# Editing a minibinder against a Phyllobacteriaceae thioesterase

The target is a thioesterase superfamily protein from Phyllobacteriaceae.

Target sequence: MIPDQAIRTEIVPRVSETDGAGHINNVTSAIWFEAGRREIFRAITPELSFDRWAVALISMEIRYKRQIYLASEVSVLTWIRAIGRTSFQVNEVIIQNGSVCSVGRCTYVHIDYAADKPAPIPQDVRYRLERLLADTPDFDGEFIR

Starting binder: SRRRVEAEVRLRDVDGRNRVNVDITVRARDEDGREVEDDMTRRFDRRDRSGSFEQRFNGFDDGGRRDVTVRVERDFDRNRARAEVRD

This is the structural model for those sequences.
Amino acid sequence: MIPDQAIRTEIVPRVSETDGAGHINNVTSAIWFEAGRREIFRAITPELSFDRWAVALISMEIRYKRQIYLASEVSVLTWIRAIGRTSFQVNEVIIQNGSVCSVGRCTYVHIDYAADKPAPIPQDVRYRLERLLADTPDFDGEFIR
Amino acid sequence: SRRRVEAEVRLRDVDGRNRVNVDITVRARDEDGREVEDDMTRRFDRRDRSGSFEQRFNGFDDGGRRDVTVRVERDFDRNRARAEVRD
């Protein structure tokens, strides 16, 4: 299910991230998924420079499978599912205590902000993103698309 | 009526062992009669012999107003793949 190429990000849950029922708030999963994308953002702009920040998140889907608890660390695993001419898709997973707790898929689009429209991913960026491109046949069944 | 969207797929070997790119291309004409094209690449281990998946193309046409889904069937043992546009 999770490819060997996946980026691993370790996160320590915080008390402020809990809900009134003693679990980690579902909104927090989206924030943790974004934290896991840091190396994807470096593939886009190695300096993490906003002067060259030319991608927009256009969709995100999250499936909540198990509750996440404060007392244990979590791992976020992140990889690229597909790379298109102007866009790419990210697959992502949150694991706690060896169990898959949340799964995510999102789409980013490369934007020409002067023209306010999608533009082809530059070849150097594409080359760097391709190192994270991996097969996920079992994972495809988790999402509508 | 609405413009017909066509899809095609190509298998491309990748440097290194047992990896295959599945390159999907979609084409149509926009409202002005101009041809538009988009593509997506997935990467599989060739030992994942055969299967199918769906690939969404968000904002496909020139105005970004049309989303397209393509169903892809792949058979790596026969080095074949096929794509079909979905609603």

Every structure and outcome here is a computational prediction, and none has been confirmed by experiment.

## Strand 3 and its neighbours

The first mutant changes binder arginine 43 to tyrosine and threonine 69 to glutamate. Arg43, on strand 3, rests against target Leu133 and pairs backbones with Asp135, while Thr69 grazes target Arg145. Honestly, the prediction looks like a step backward. Tyr43 lies along target Leu133, Ala134 and Asp135, but the backbone hydrogen bond is gone, as is binder Glu54's salt bridge to target Arg145. New contacts with target Glu130 apparently don't compensate.

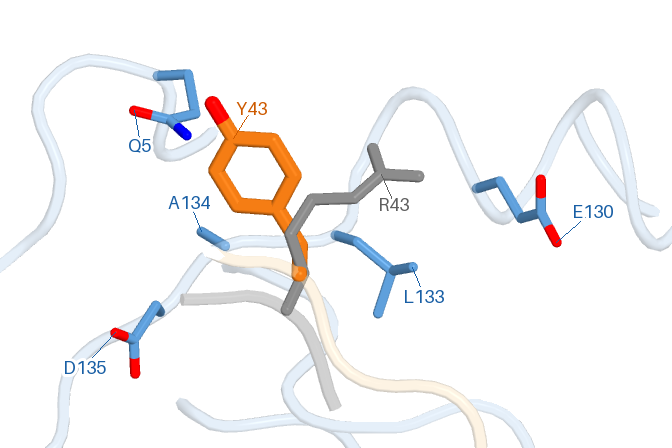
Arginine 43 to tyrosine near target Leu133, Ala134 and Asp135, with the old side chain gray, the new one orange and target residues blue. Only one of the repeated predictions is pictured each time, with dashes for its possible hydrogen bonds; a bond that most other predictions lack is treated as absent in the text.

Next come arginine 42 to proline and glutamate 54 to valine. Arg42 lies against target Arg81 and Ala82 and forms a salt bridge with Asp140; Glu54 engages target Arg81 and Arg145. Under these edits, predicted binding is far worse. No reliable pose emerges. Proline could distort the strand that pairs with the target, though valine may share the blame.

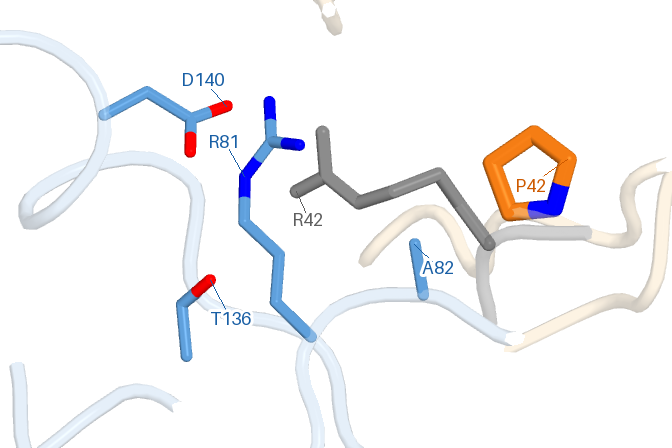
Arginine 42 to proline, overlaid on the earlier pose near target Arg81, Ala82 and Asp140.

Arginine 74 to tyrosine alters a strand 5 residue that only brushes target Pro137. In this mutant, modelled recognition of the target is better, making it the current lead. Tyr74 has no lasting target contact, so the interface doesn't explain the gain.

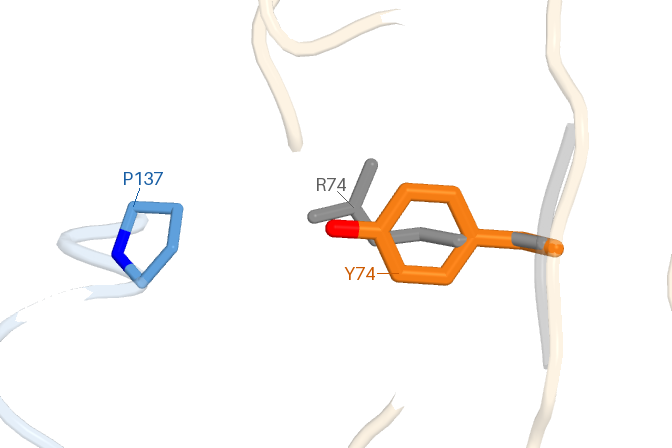
Arginine 74 to tyrosine, shown with target Pro137.

## Strands 3 and 4 and the adjoining loop

On strand 4, glutamate 54 goes to tryptophan and glutamine 55 to serine. Glu54's backbone hydrogen-bonds to target Arg81, and Gln55 bonds to both Arg81 and Gln89. Predicted binding strength seems lower than for the current lead. Trp54 only skims the target, and Ser55 loses contact, perhaps because it is too short to reach glutamine's partners.

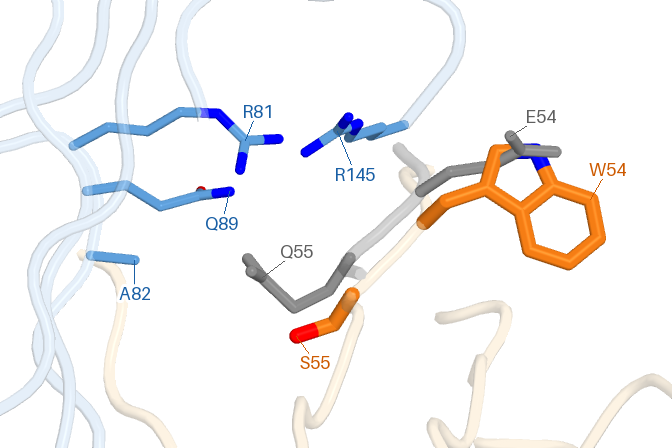
Glutamate 54 to tryptophan and glutamine 55 to serine near target Arg81, Gln89 and Arg145.

Another mutant takes that same glutamine 55 to lysine, and arginine 86, which makes no regular target contact, to lysine. From what the model says, the pair likely diminishes binding sharply. Neither lysine holds the target, the pose shifts, and contacts with target Arg81 and Ile58 disappear. A positive charge beside Arg81 is a plausible cause.

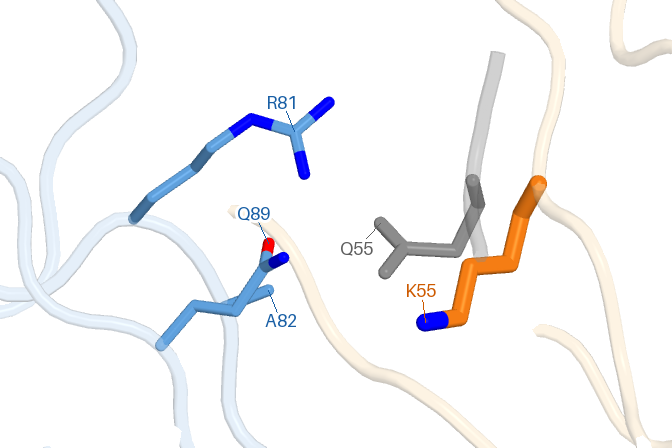
Glutamine 55 to lysine near target Arg81 and Gln89.

Arginine 43 to glutamate reverses the charge of the side chain resting on target Leu133. This mutant looks like a step backward in the model. Glu43 still touches Leu133, so I suspect electrostatics, with the target's acidic Glu130 and Asp135 in the neighbourhood.

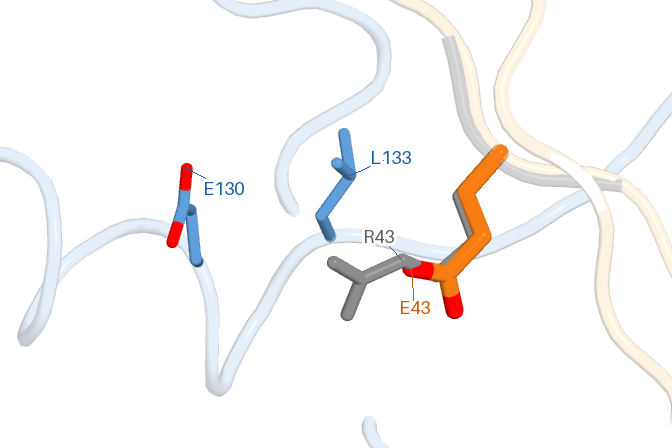
Arginine 43 to glutamate near target Glu130 and Leu133.

Now take valine 36 to aspartate with glutamine 55 to arginine. Val36 is off the interface, whereas Gln55 links target Arg81 and Gln89. Under these edits, computed binding is worse. Arg55 merely grazes target Ser87 and Gln89, and new salt bridges elsewhere, to target Arg126 and Glu130, seem unable to replace the lost hydrogen bonds.

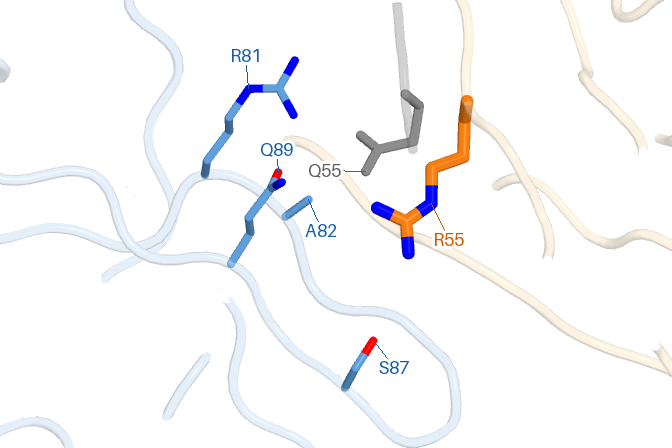
Glutamine 55 to arginine near target Arg81, Ser87 and Gln89.

Glutamate 54 to histidine comes with asparagine 58 to phenylalanine. Glu54 holds target Arg81 through its backbone, and loop residue Asn58 leans on target Ile58. Predicted recognition is better, and both edits join Tyr74 in the current lead. His54 keeps the backbone bond and adds a hydrogen bond to target Arg145, while Phe58 spreads across target Ile58, Ser59 and Thr107. The ring probably buries more nonpolar surface, but either edit could be responsible.

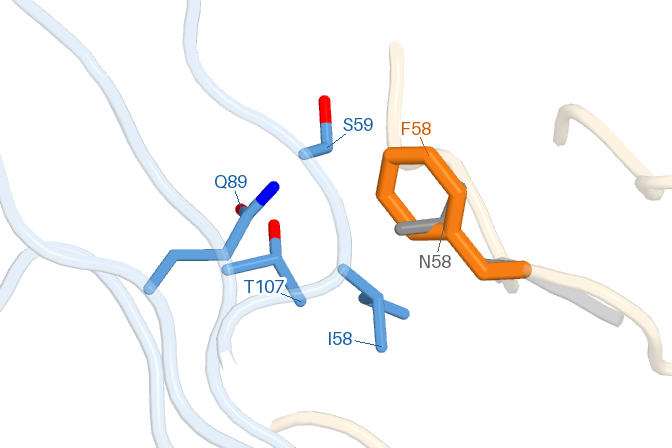
Asparagine 58 to phenylalanine near target Ile58, Ser59 and Thr107.

The following mutant changes aspartate 39 to serine and phenylalanine 58 back to asparagine. Asp39 bonds to target Arg85's backbone through both its backbone and its side chain; Phe58 covers the patch around target Ile58. Expected binding strength is far lower than for the current lead. Ser39 keeps only the backbone pairing, and Asn58 hardly reaches the patch. That fits a useful role for the ring without isolating it.

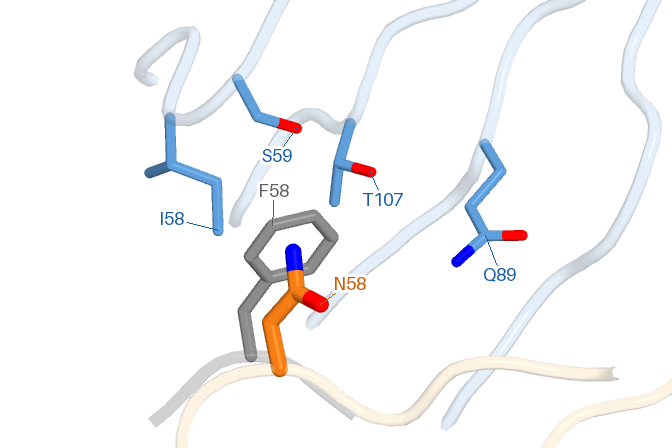
Phenylalanine 58 to asparagine near target Ile58, Ser59 and Thr107.

## The target's strand edge and acidic stretch

Aspartate 48 to asparagine neutralizes a loop residue that touches target Pro137 and sits near the similarly charged Asp135. Honestly, the prediction looks like a wash, and the current lead stays. Asn48 still meets Pro137, and any repulsion it relieves is probably minor.

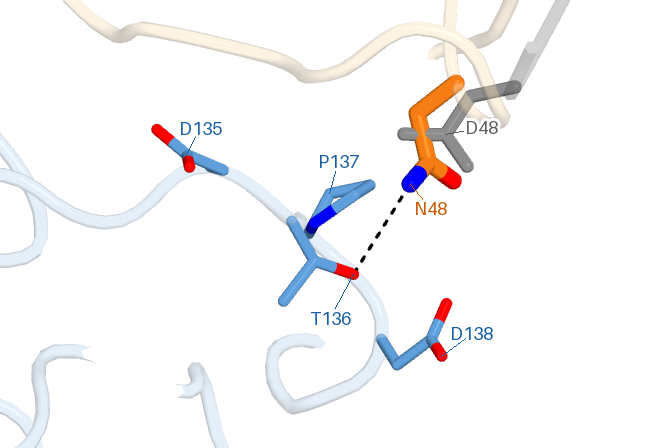
Aspartate 48 to asparagine near target Asp135 and Pro137.

In mid-strand 3, methionine 40 goes to aspartate and threonine 41 to serine. Met40 presses against target Gln89, and Thr41 pairs backbones with target Ile83. Under these edits, predicted binding is much worse, with no dependable pose. Burying a charge in methionine's place could be costly, and serine favors strands less than threonine does.

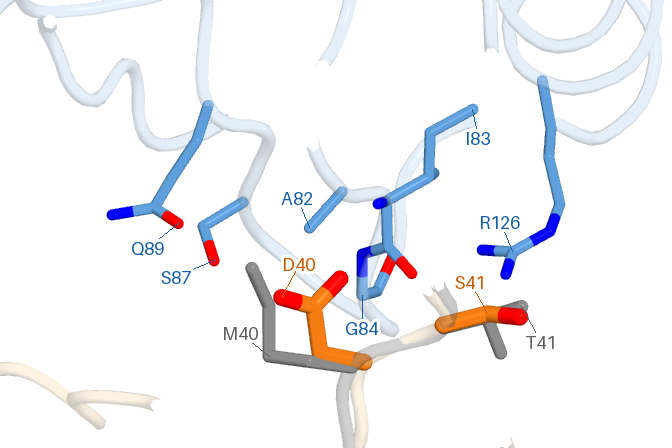
Methionine 40 to aspartate and threonine 41 to serine, overlaid on the earlier pose near target Ile83 and Gln89.

Phenylalanine 53 to glutamine is paired with glutamine 55 to leucine. Phe53 lightly touches target Arg81 and Asp140, and Gln55 bonds to target Arg81 and Gln89. Modelled recognition is far poorer. Gln53 gains a hydrogen bond to Asp140, but leucine's side chain cannot form any, which may be the larger effect.

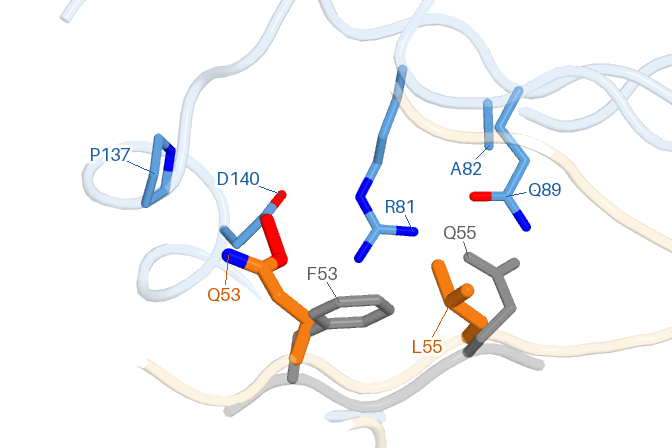
Phenylalanine 53 to glutamine and glutamine 55 to leucine near target Arg81, Gln89 and Asp140.

Arginine 42 to glutamate replaces a residue that sits close to the target's positive Arg81 while forming salt bridges with Asp135 and Asp140. Computed binding strength seems far lower than for the current lead. The binder finds no convincing placement, plausibly because those two aspartates repel glutamate.

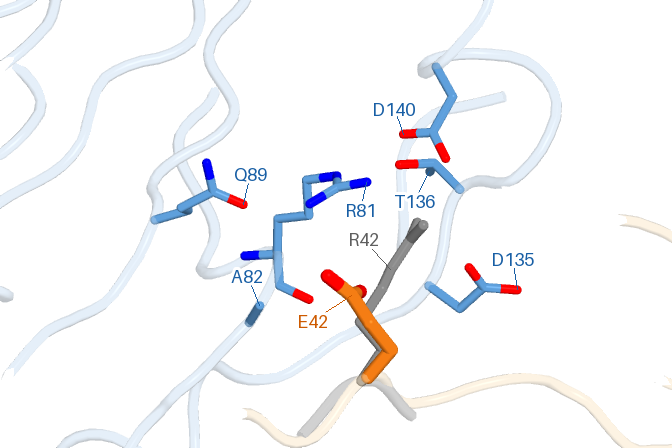
Arginine 42 to glutamate, overlaid on the earlier pose near target Arg81, Asp135 and Asp140.

Next are glutamate 37 to threonine and aspartate 39 to glutamate. Glu37 brushes target Arg85, whose backbone Asp39 holds. From what the model says, these edits likely have little effect on binding, and neither is kept. Thr37 makes no stable contact, and Glu39 retains only the backbone pairing. Asp39's side-chain bond therefore looks dispensable, which points toward the loss of Phe58 in the earlier Ser39 mutant.

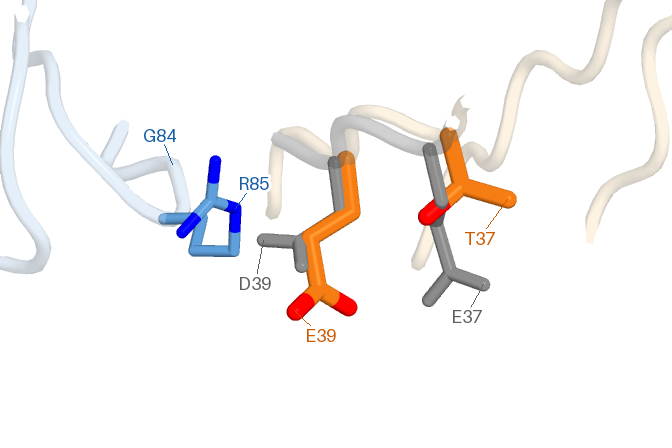
Aspartate 39 to glutamate and glutamate 37 to threonine near target Gly84 and Arg85.

## Around target Arg81

Arginine 19 to threonine accompanies phenylalanine 44 to histidine. Arg19 just reaches target Gln5, and Phe44 rests on target Pro137. This mutant looks like a big step backward in the prediction. Thr19 is out of contact, while His44 hydrogen-bonds to target Arg81. Binder His54 and Gln55 lose their bonds to that arginine, suggesting competition for it, and binder Arg43 loses its backbone pairing with target Asp135.

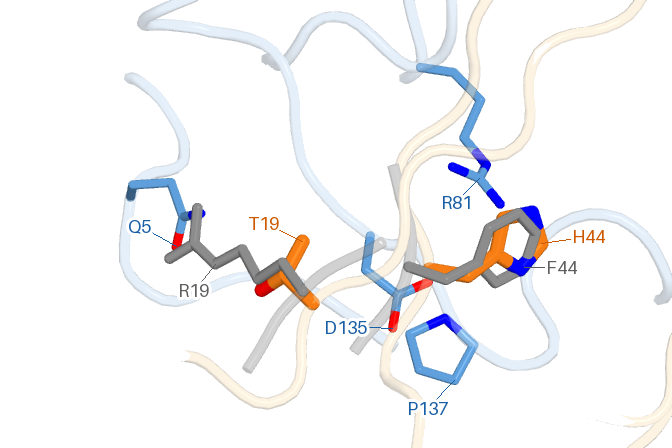
Phenylalanine 44 to histidine and arginine 19 to threonine, shown with target Gln5, Arg81, Asp135 and Pro137.

Another mutant combines arginine 42 to histidine with aspartate 48 to asparagine. Arg42 bridges target Asp135 and Asp140 from beside Arg81, and Asp48 touches target Pro137. Under these edits, predicted binding is better, and both enter the current lead. His42 stays against Arg81 and Ala82 without the salt bridges, Asn48 grazes Asp135, and binder His54 gains a backbone bond to Asp140. Since Asn48 alone makes little difference, histidine is the likelier contributor, perhaps because a mostly neutral ring avoids repelling Arg81.

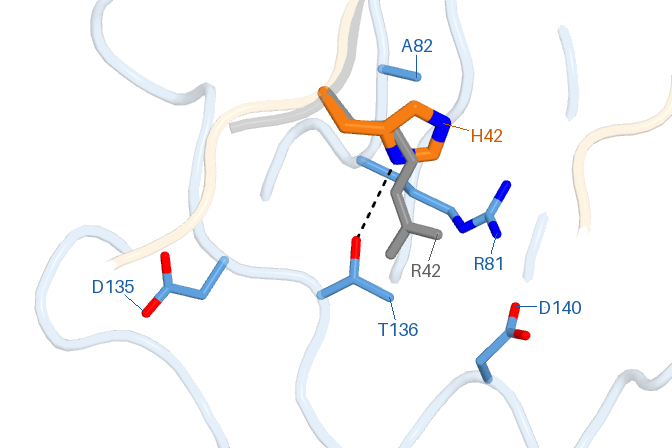
Arginine 42 to histidine near target Arg81, Ala82, Asp135 and Asp140.

Phenylalanine 53 to histidine comes with glutamine 55 to tyrosine. Phe53 now lies against target Asp140, and Gln55 still links target Arg81 and Gln89. Modelled recognition is far poorer, and no trustworthy pose remains. Tyrosine may be too bulky for glutamine's site, though the edits can't be separated.

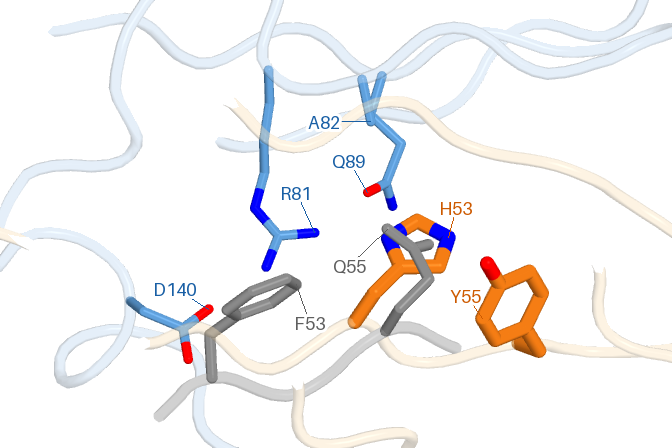
Phenylalanine 53 to histidine and glutamine 55 to tyrosine, overlaid on the earlier pose near target Arg81, Gln89 and Asp140.

## The whole interface

The best design carries His42, Asn48, His54, Phe58 and Tyr74. It is predicted to bind far better than the start, with a confidently modelled interface.

Final binder: SRRRVEAEVRLRDVDGRNRVNVDITVRARDEDGREVEDDMTHRFDRRNRSGSFHQRFFGFDDGGRRDVTVRVEYDFDRNRARAEVRD

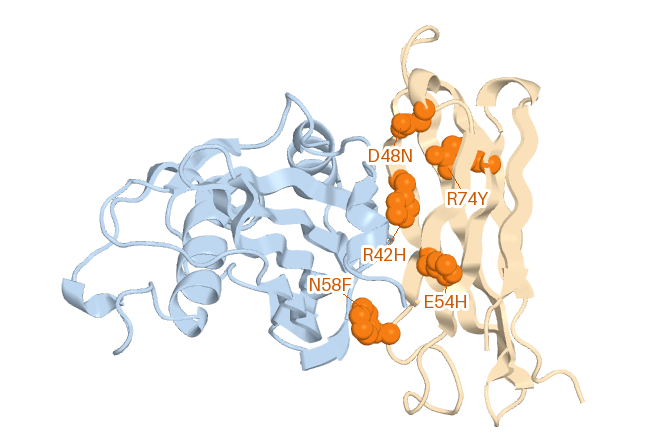
The final complex, with the target pale blue, the binder pale orange and side chains that differ from the start as orange spheres.

The predictions favor a binder whose strand 3 pairs backbones with the target, Thr41 with target Ile83 and Arg43 with target Asp135. Along that strand they prefer nonpolar Met40, arginine at 43, and apparently a mostly neutral histidine at 42 beside target Arg81. Position 39 accepts either acidic side chain.

Beyond that strand, they favor Gln55's neutral amide bonding to target Arg81 and Gln89, a backbone at 54 that can reach Arg81, and an aromatic ring at 58 over target Ile58, Ser59 and Thr107.

They argue against glutamate at 42 or 43 and, on the evidence of paired edits, against aspartate at 40, proline at 42, polar replacements for Phe44 or Phe53, and every substitute tried for Gln55.